# Fitting a nanobody to a DnaA N-terminal domain

A loop phenylalanine lends its aromatic ring to a binding site that mixes hydrophobic and charged side chains. The target is a DnaA N-terminal domain-containing protein from Actinomycetota, and the binder is a 122-residue nanobody.

Target sequence: MELQEIRNRWNEVLDAVLEVDRVSWLSFFDARLAEFDGTVLTLDFSDARKLSSSHEFSQVRINQHQILTQAIYKVFNIEVRIAEQ

Starting binder: QVQLVESGGGSVQPGGSLRLSCVVSGYSISNSFVGWFRQVPGKGLEWVSGIRTSTGKTYYADSVKGRFTISQDNAKNTVYLQMNSLKPEDTAMYYCAALLSDERIRDVRAYWGKGTQVTVSS

Structure prediction before any mutation:
């Protein structure tokens, strides 16, 4: 599985997150997919929009990584870990 | 260049209606997620509504269900928010955002408009 394959269907992952938890969806929808090494998917929040760039959301995002990894499993049938840079 | 422009804001009395437009240029919205968000000064950003343009599935915050309707017109590359039965607590700056896939860079990004003000007061 290559990073670009994940990017091509990332909207399906985000839709799966939204169906489960709106707060989790809000935490991830503005992320850029930076890297994937076959096991760890690295998200980049440095291009956060002017409206919701608060770093107090970082702890909420970490607590919600399981929701995201489950959505990725639903779409791609792969297990990944999430890293943030 | 992708650009989102909101319009249709203004001042209305409680119980009034407004229709917001989000016009997207530089990219087709036909397979996107487009959402409306709002912000009151001194408070965080609140999600209001969204639409998956490929399926037409719509989503609403509980605070606006039954009063607001999101819709799309793909021929005009535009998403609308019809706001009925407006209340003073709906007063905010309203923003649209779109999750667009850019095949040239092969990435998915959120793009934001600059906002349109809605004021509901007697």
């Amino acid at each position: 599985m290559e990073l670009q394959e994940i990017r091509n269907r990332w909207n399906e992952v985000l839709d799966a997150v939204l169906e489960v938890d709106r707060v989790s969806w809000l935490s991830f929808f503005d992320a850029r997919l930076a890297e994937f090494d076959g096991t760890v998917l690295t998200l980049d929040f440095s291009d956060a929009r002017k409206l919701s760039s608060s770093h107090e959301f970082s702890q909420v995002r970490i607590n919600q990584h399981q929701i995201l990894t489950q959505a990725i499993y639903k779409v791609f049938n792969i297990e990944v870990r999430i890293a943030e840079q | 260049q992708v650009q989102l422009v909101e319009s249709g804001g203004g001042s209305v009395q409680p119980g009034g209606s407004l229709r917001l437009s989000c016009v997207v240029s530089g990219y087709s919205i036909s397979n996107s997620f487009v959402g409306w968000f709002r912000q009151v000064p001194g408070k965080g950003l609140e999600w209001v509504s969204g639409i998956r343009t490929s399926t037409g599935k719509t989503y609403y915050a509980d605070s606006v269900k039954g009063r607001f309707t999101i819709s799309q017109d793909n021929a005009k590359n535009t998403v609308y928010l019809q706001m009925n039965s407006l209340k003073p607590e709906d007063t905010a700056m309203y923003y649209c955002a779109a999750l667009l896939s850019d095949e040239r860079i092969r990435d998915v990004r959120a793009y934001w408009g600059k906002g349109t003000q809605v004021t509901v007061s007697s």

Structures and outcomes alike are computed rather than measured, with each mutation's effect inferred from the modelled interface. Numbering runs sequentially along each chain and follows no antibody scheme. All mutations are in the binder, and each variant is made from and compared with the reference, the best design so far.

## The CDRs and the hydrophobic patch

Applied to the starting binder, F33->L/R106->Q is predicted to be detrimental to binding. In the reference, CDR1's F33 rests on target L18 and W25, while CDR3's R106 meets target Q4. The variant cannot be placed reliably, so neither mutation can be singled out.

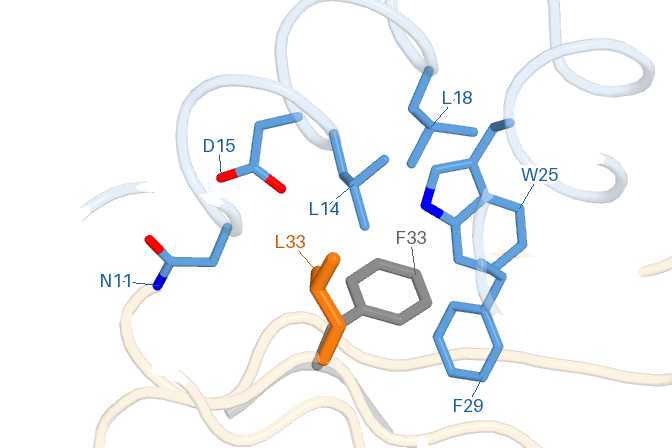
F33->L near target L18 and W25, with the old side chain gray, the new one orange and target residues blue. These views use one predicted model apiece and draw its polar contacts as dashes; only those that persist from model to model count as bonds in the text.

The Y59->K/D107->S variant is modelled as a worse binder than the reference. It removes a CDR2 tyrosine that touches target L18 and hydrogen-bonds to E19, plus a CDR3 carboxylate paired with target R7 and R32. Either loss could matter, but the new geometry is uncertain.

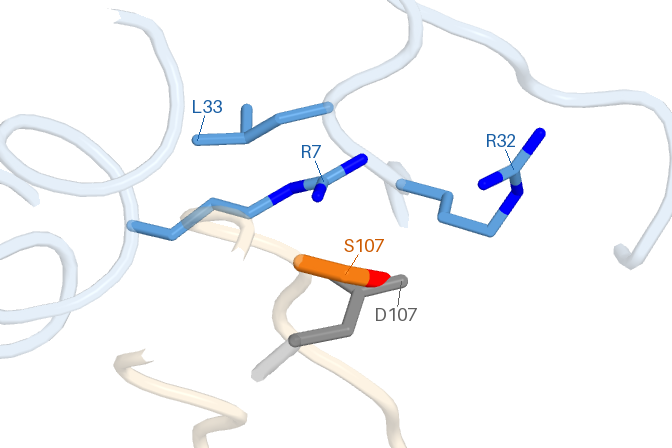
D107->S laid onto the reference pose, near target R7, R32 and L33.

Per the model, Y59->R/L99->Y probably leaves affinity about the same. Binder L99, in CDR3, lies against target F29. With no dependable pose, the new contacts are unknown, and the reference stays.

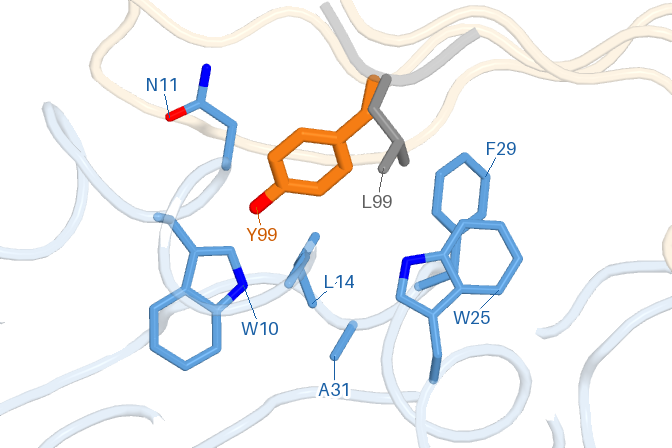
L99->Y among target L14, W25 and F29.

Following N31->Q/L99->W, the target is expected to be bound less well. Binder N31 only grazes target N11. Tryptophan may be too bulky beside target F29, though a paired mutation and an uncertain pose leave this a guess.

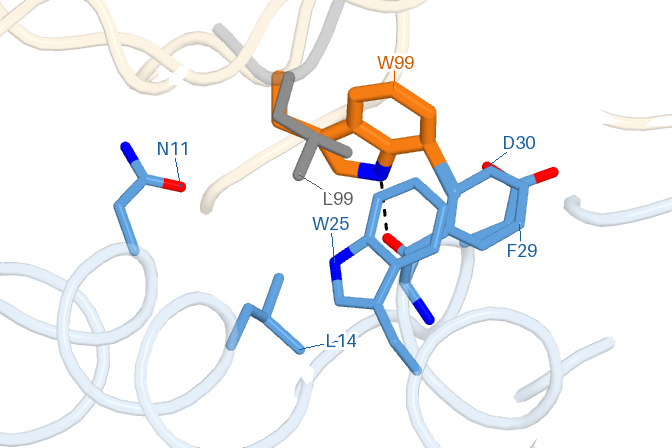
L99->W near target W25, F29 and D30.

The F33->D variant performs worse than the reference in prediction. Its placement is unclear, but putting a charge against target L18 and W25 plausibly sacrifices hydrophobic packing.

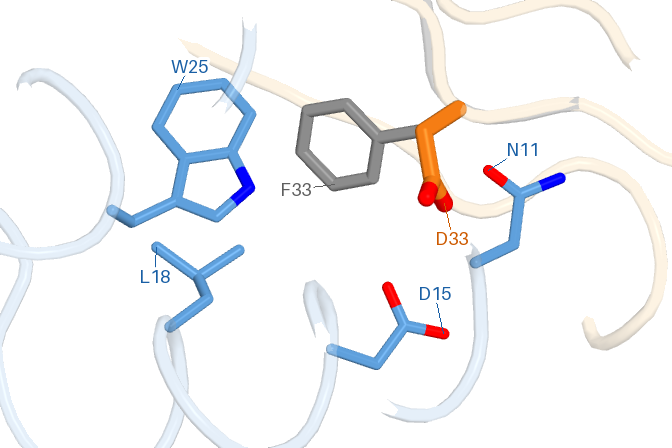
F33->D laid onto the reference pose, near target D15, L18 and W25.

L99->P/S101->Q is predicted to be highly beneficial for binding. Where leucine met only target F29, proline also reaches L14 and W25, and its backbone hydrogen-bonds to target N11. Binder Q101 bonds to the backbone of target R7, whereas serine had no steady partner, and the backbone of binder Y60 gains a bond to target R22. Proline's compact ring may seat CDR3 more closely, although the credit cannot be divided. Both mutations are carried forward.

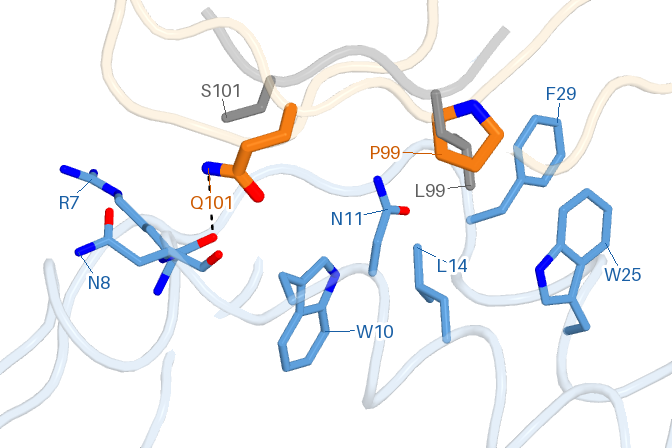
L99->P/S101->Q with target R7, N11, L14, W25 and F29.

## CDR2, CDR3 and the charged flanks

The G56->T/R109->K variant is modelled as a far better binder and becomes the reference. Position 56, in CDR2, has no steady contact before or after. Binder R109 sits close to the like charge of target R32, and lysine keeps the packing. It may ease the repulsion, but it is still positive, so the contacts explain the gain only partly.

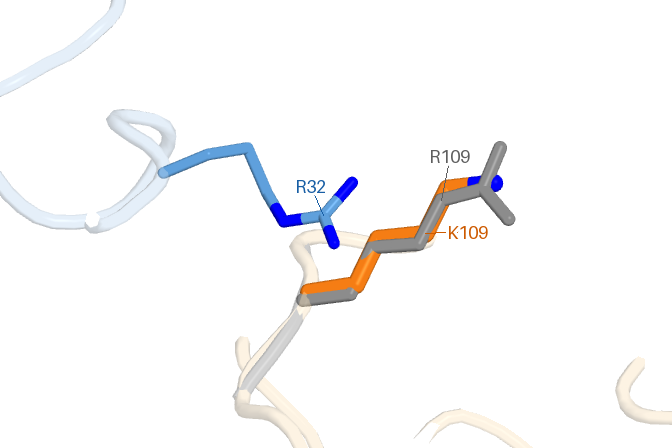
R109->K beside target R32.

Per the model, Y59->F probably lowers affinity sharply. Both rings lie on target L18, while elsewhere binder K109 loses touch with target R32. The hydroxyl appears to matter, though the local contacts do not show why.

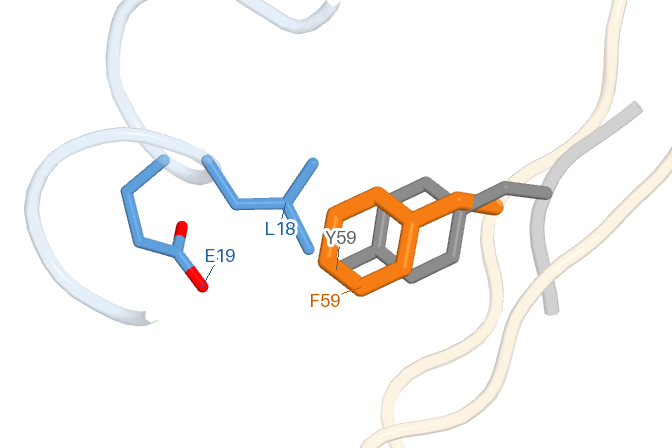
Y59->F beside target L18 and E19.

Following L100->P/V108->I, binding is expected to be much weaker. Position 100 skims target N11 either way. Binder V108 fits against target W10 and N11, whereas isoleucine meets R7, W10 and L33. Some contacts form elsewhere, but binder P99 loses its bond to target N11, and framework L45 lets go of target R49 and S52. Either the extra bulk or a second proline could be distorting CDR3.

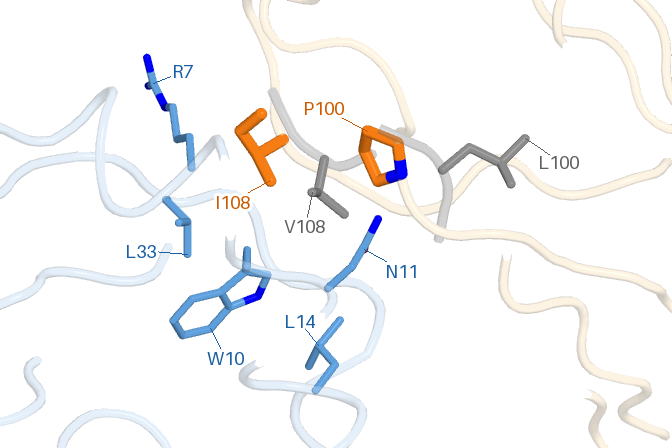
L100->P/V108->I near target R7, W10, N11 and L33.

The D107->E variant performs better than the reference in prediction and replaces it. Both acids lie against target R7 and form salt bridges with R7 and R32. Since the partners are unchanged, glutamate's extra methylene may simply let the charges meet more comfortably.

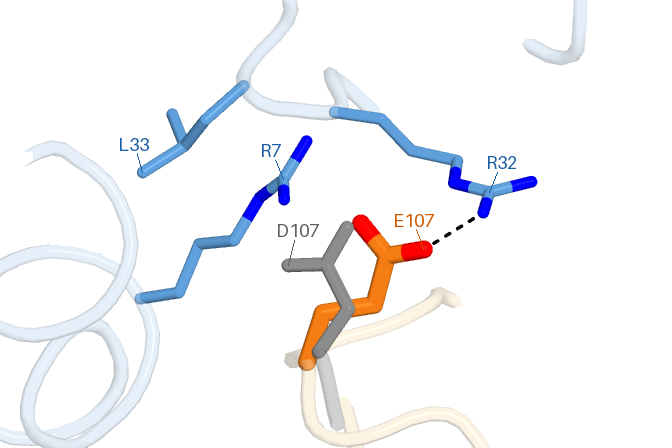
D107->E with target R7, R32 and L33.

R106->Y is predicted to be strongly detrimental to binding. The backbone hydrogen bond to target Q4 survives, but packing against that glutamine disappears. A flexible arginine may follow this helix better than a rigid ring, although the visible change is small for so large an effect.

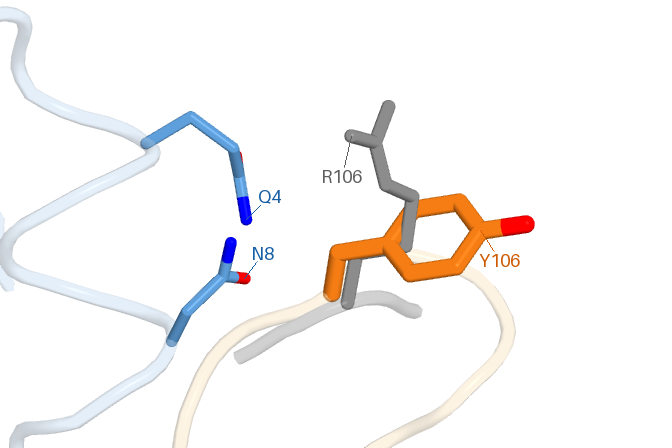
R106->Y near target Q4 and N8.

## The target's helical face and adjoining loop

The P99->M/A110->N variant is modelled as a far worse binder. Methionine retains target L14 and F29 but gives up W25 and the bond to N11. Asparagine exchanges alanine's packing on target F29 and D30 for hydrogen bonds, and framework contacts with target L26 and K50 are lost. The new polar bonds apparently do not repay the lost fit.

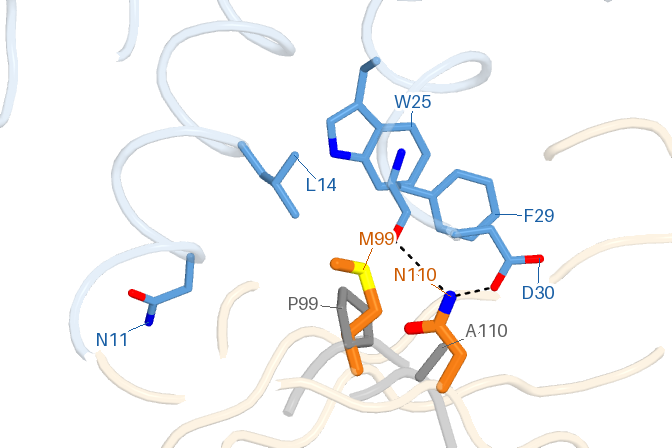
P99->M/A110->N near target L14, W25, F29 and D30.

Per the model, R52->Y probably lowers affinity greatly. This CDR2 arginine forms a salt bridge with target D15, whereas tyrosine merely rests on D15 and L18. Binder L45 also loses its backbone pairing with target K50 and S52. This acidic stretch of helix seems to prefer a positive partner.

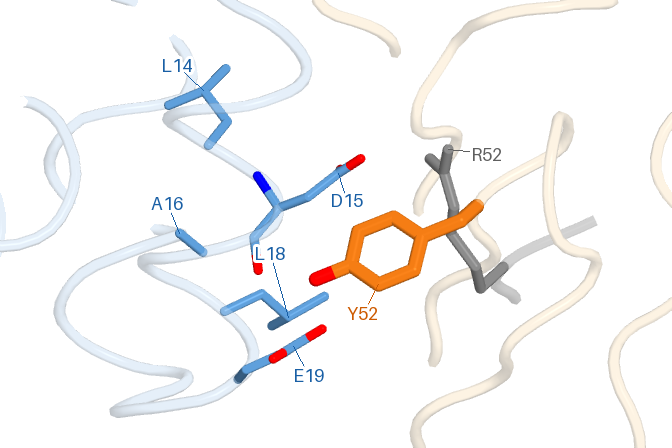
R52->Y facing target D15, L18 and E19.

Following F33->I/L100->I, the target is expected to be bound better, and both mutations are kept. Binder I33 preserves the contacts with target L18 and W25 and adds D15, while position 100 still only brushes target N11. The contacts suggest that a branched hydrophobe suits position 33, but no variant isolates it.

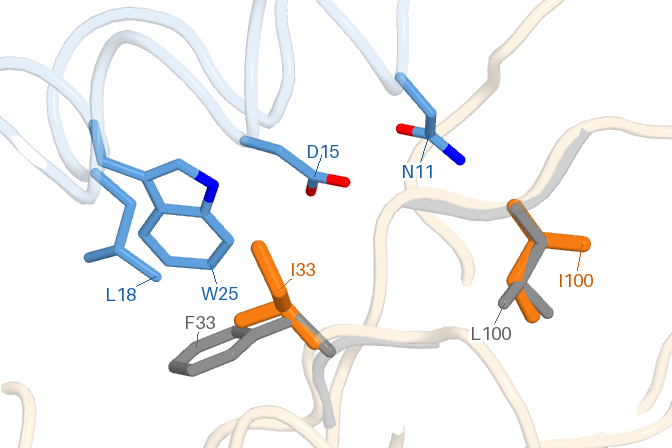
F33->I/L100->I with target N11, D15, L18 and W25.

The P99->R/A110->G variant performs far worse in prediction. Arginine bonds to the backbone of target F29 and A31 but loses W25, and glycine lacks the methyl group that met target F29 and D30. The binder shifts, taking its I33 away from target D15 and L18, perhaps to accommodate the long, charged side chain.

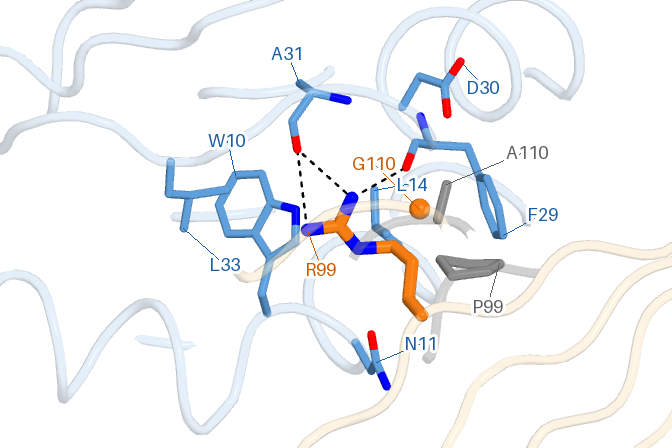
P99->R/A110->G near target L14, F29, D30 and A31.

Y59->V/V108->L is predicted to be very detrimental to binding. In the reference, binder Y59 now covers target L18 and R22, and binder V108 meets target W10 and N11. Shrinking the first could leave a gap and enlarging the second could crowd, but no trustworthy pose tests either idea.

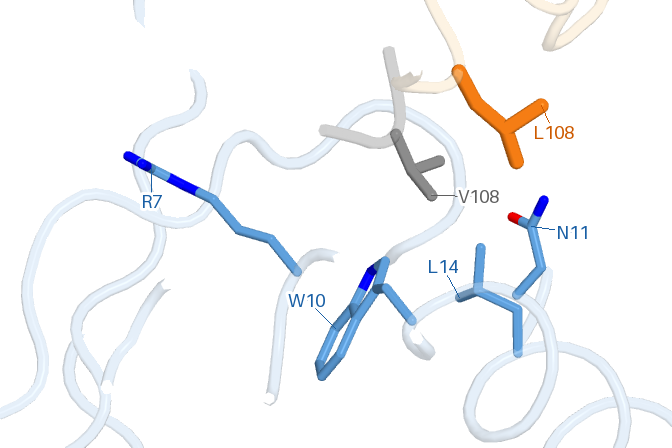
V108->L near target R7, W10, N11 and L14.

The P99->N/E107->H variant is modelled as a much worse binder. Asparagine touches target F29 and bonds to its backbone, but abandons N11, L14 and W25. Histidine stays against target R7 without either salt bridge. Hydrophobic packing and charge pairing are lost together, and both may contribute.

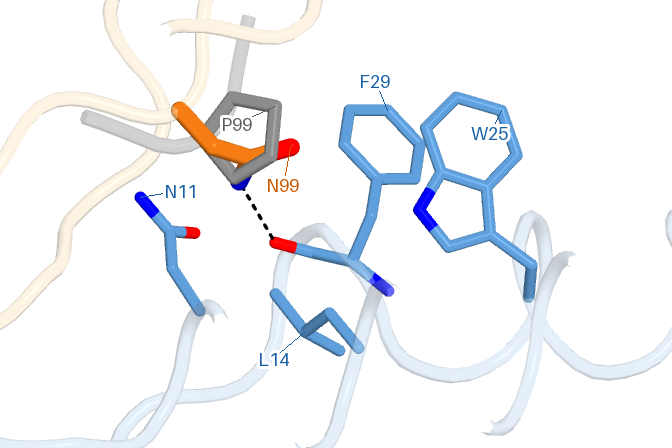
P99->N among target N11, L14, W25 and F29.

Per the model, Y59->P/A97->K probably lowers affinity steeply. Proline removes the ring lying on target L18 and R22, and lysine introduces a long, charged chain where alanine scarcely reached target F29. The complex is too uncertain to assign a cause.

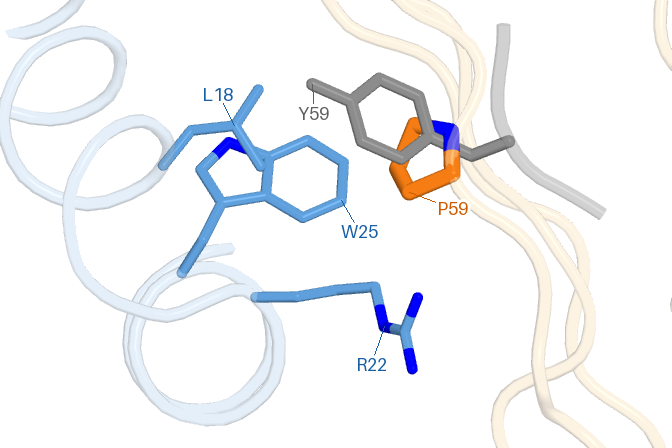
Y59->P near target L18, R22 and W25.

## The whole interface

The best design carries F33->I/G56->T/L99->P/L100->I/S101->Q/D107->E/R109->K. It is predicted to bind far better than the start, with a confidently modelled interface.

Final binder: QVQLVESGGGSVQPGGSLRLSCVVSGYSISNSIVGWFRQVPGKGLEWVSGIRTSTTKTYYADSVKGRFTISQDNAKNTVYLQMNSLKPEDTAMYYCAAPIQDERIREVKAYWGKGTQVTVSS

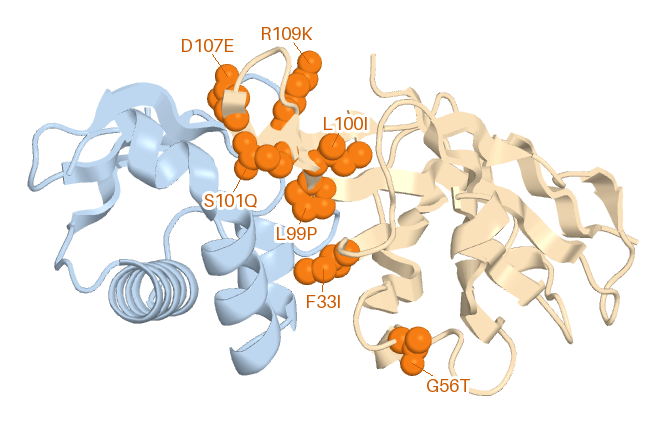
The final complex, with the target pale blue, the binder pale orange and side chains that differ from the start as orange spheres.

The predictions favor compact hydrophobic residues over the target's nonpolar patch: binder P99 against target L14, W25 and F29, binder I33 against target L18 and W25, binder V108 beside target W10, and binder A110 on target F29. Framework F37, W47 and W112 extend this packing, while binder L45 pairs its backbone with target K50 and S52, though none of these framework positions is tested by mutation.

Around the patch, the predictions favor matched charges, with glutamate at 107 for target R7 and R32, and arginine at 52 for target D15 and E19. They also favor keeping tyrosine at 59 and arginine at 106. They disfavor an acid at 33 and, on evidence from paired mutations only, replacing proline at 99, enlarging valine at 108 or exchanging alanine at 110.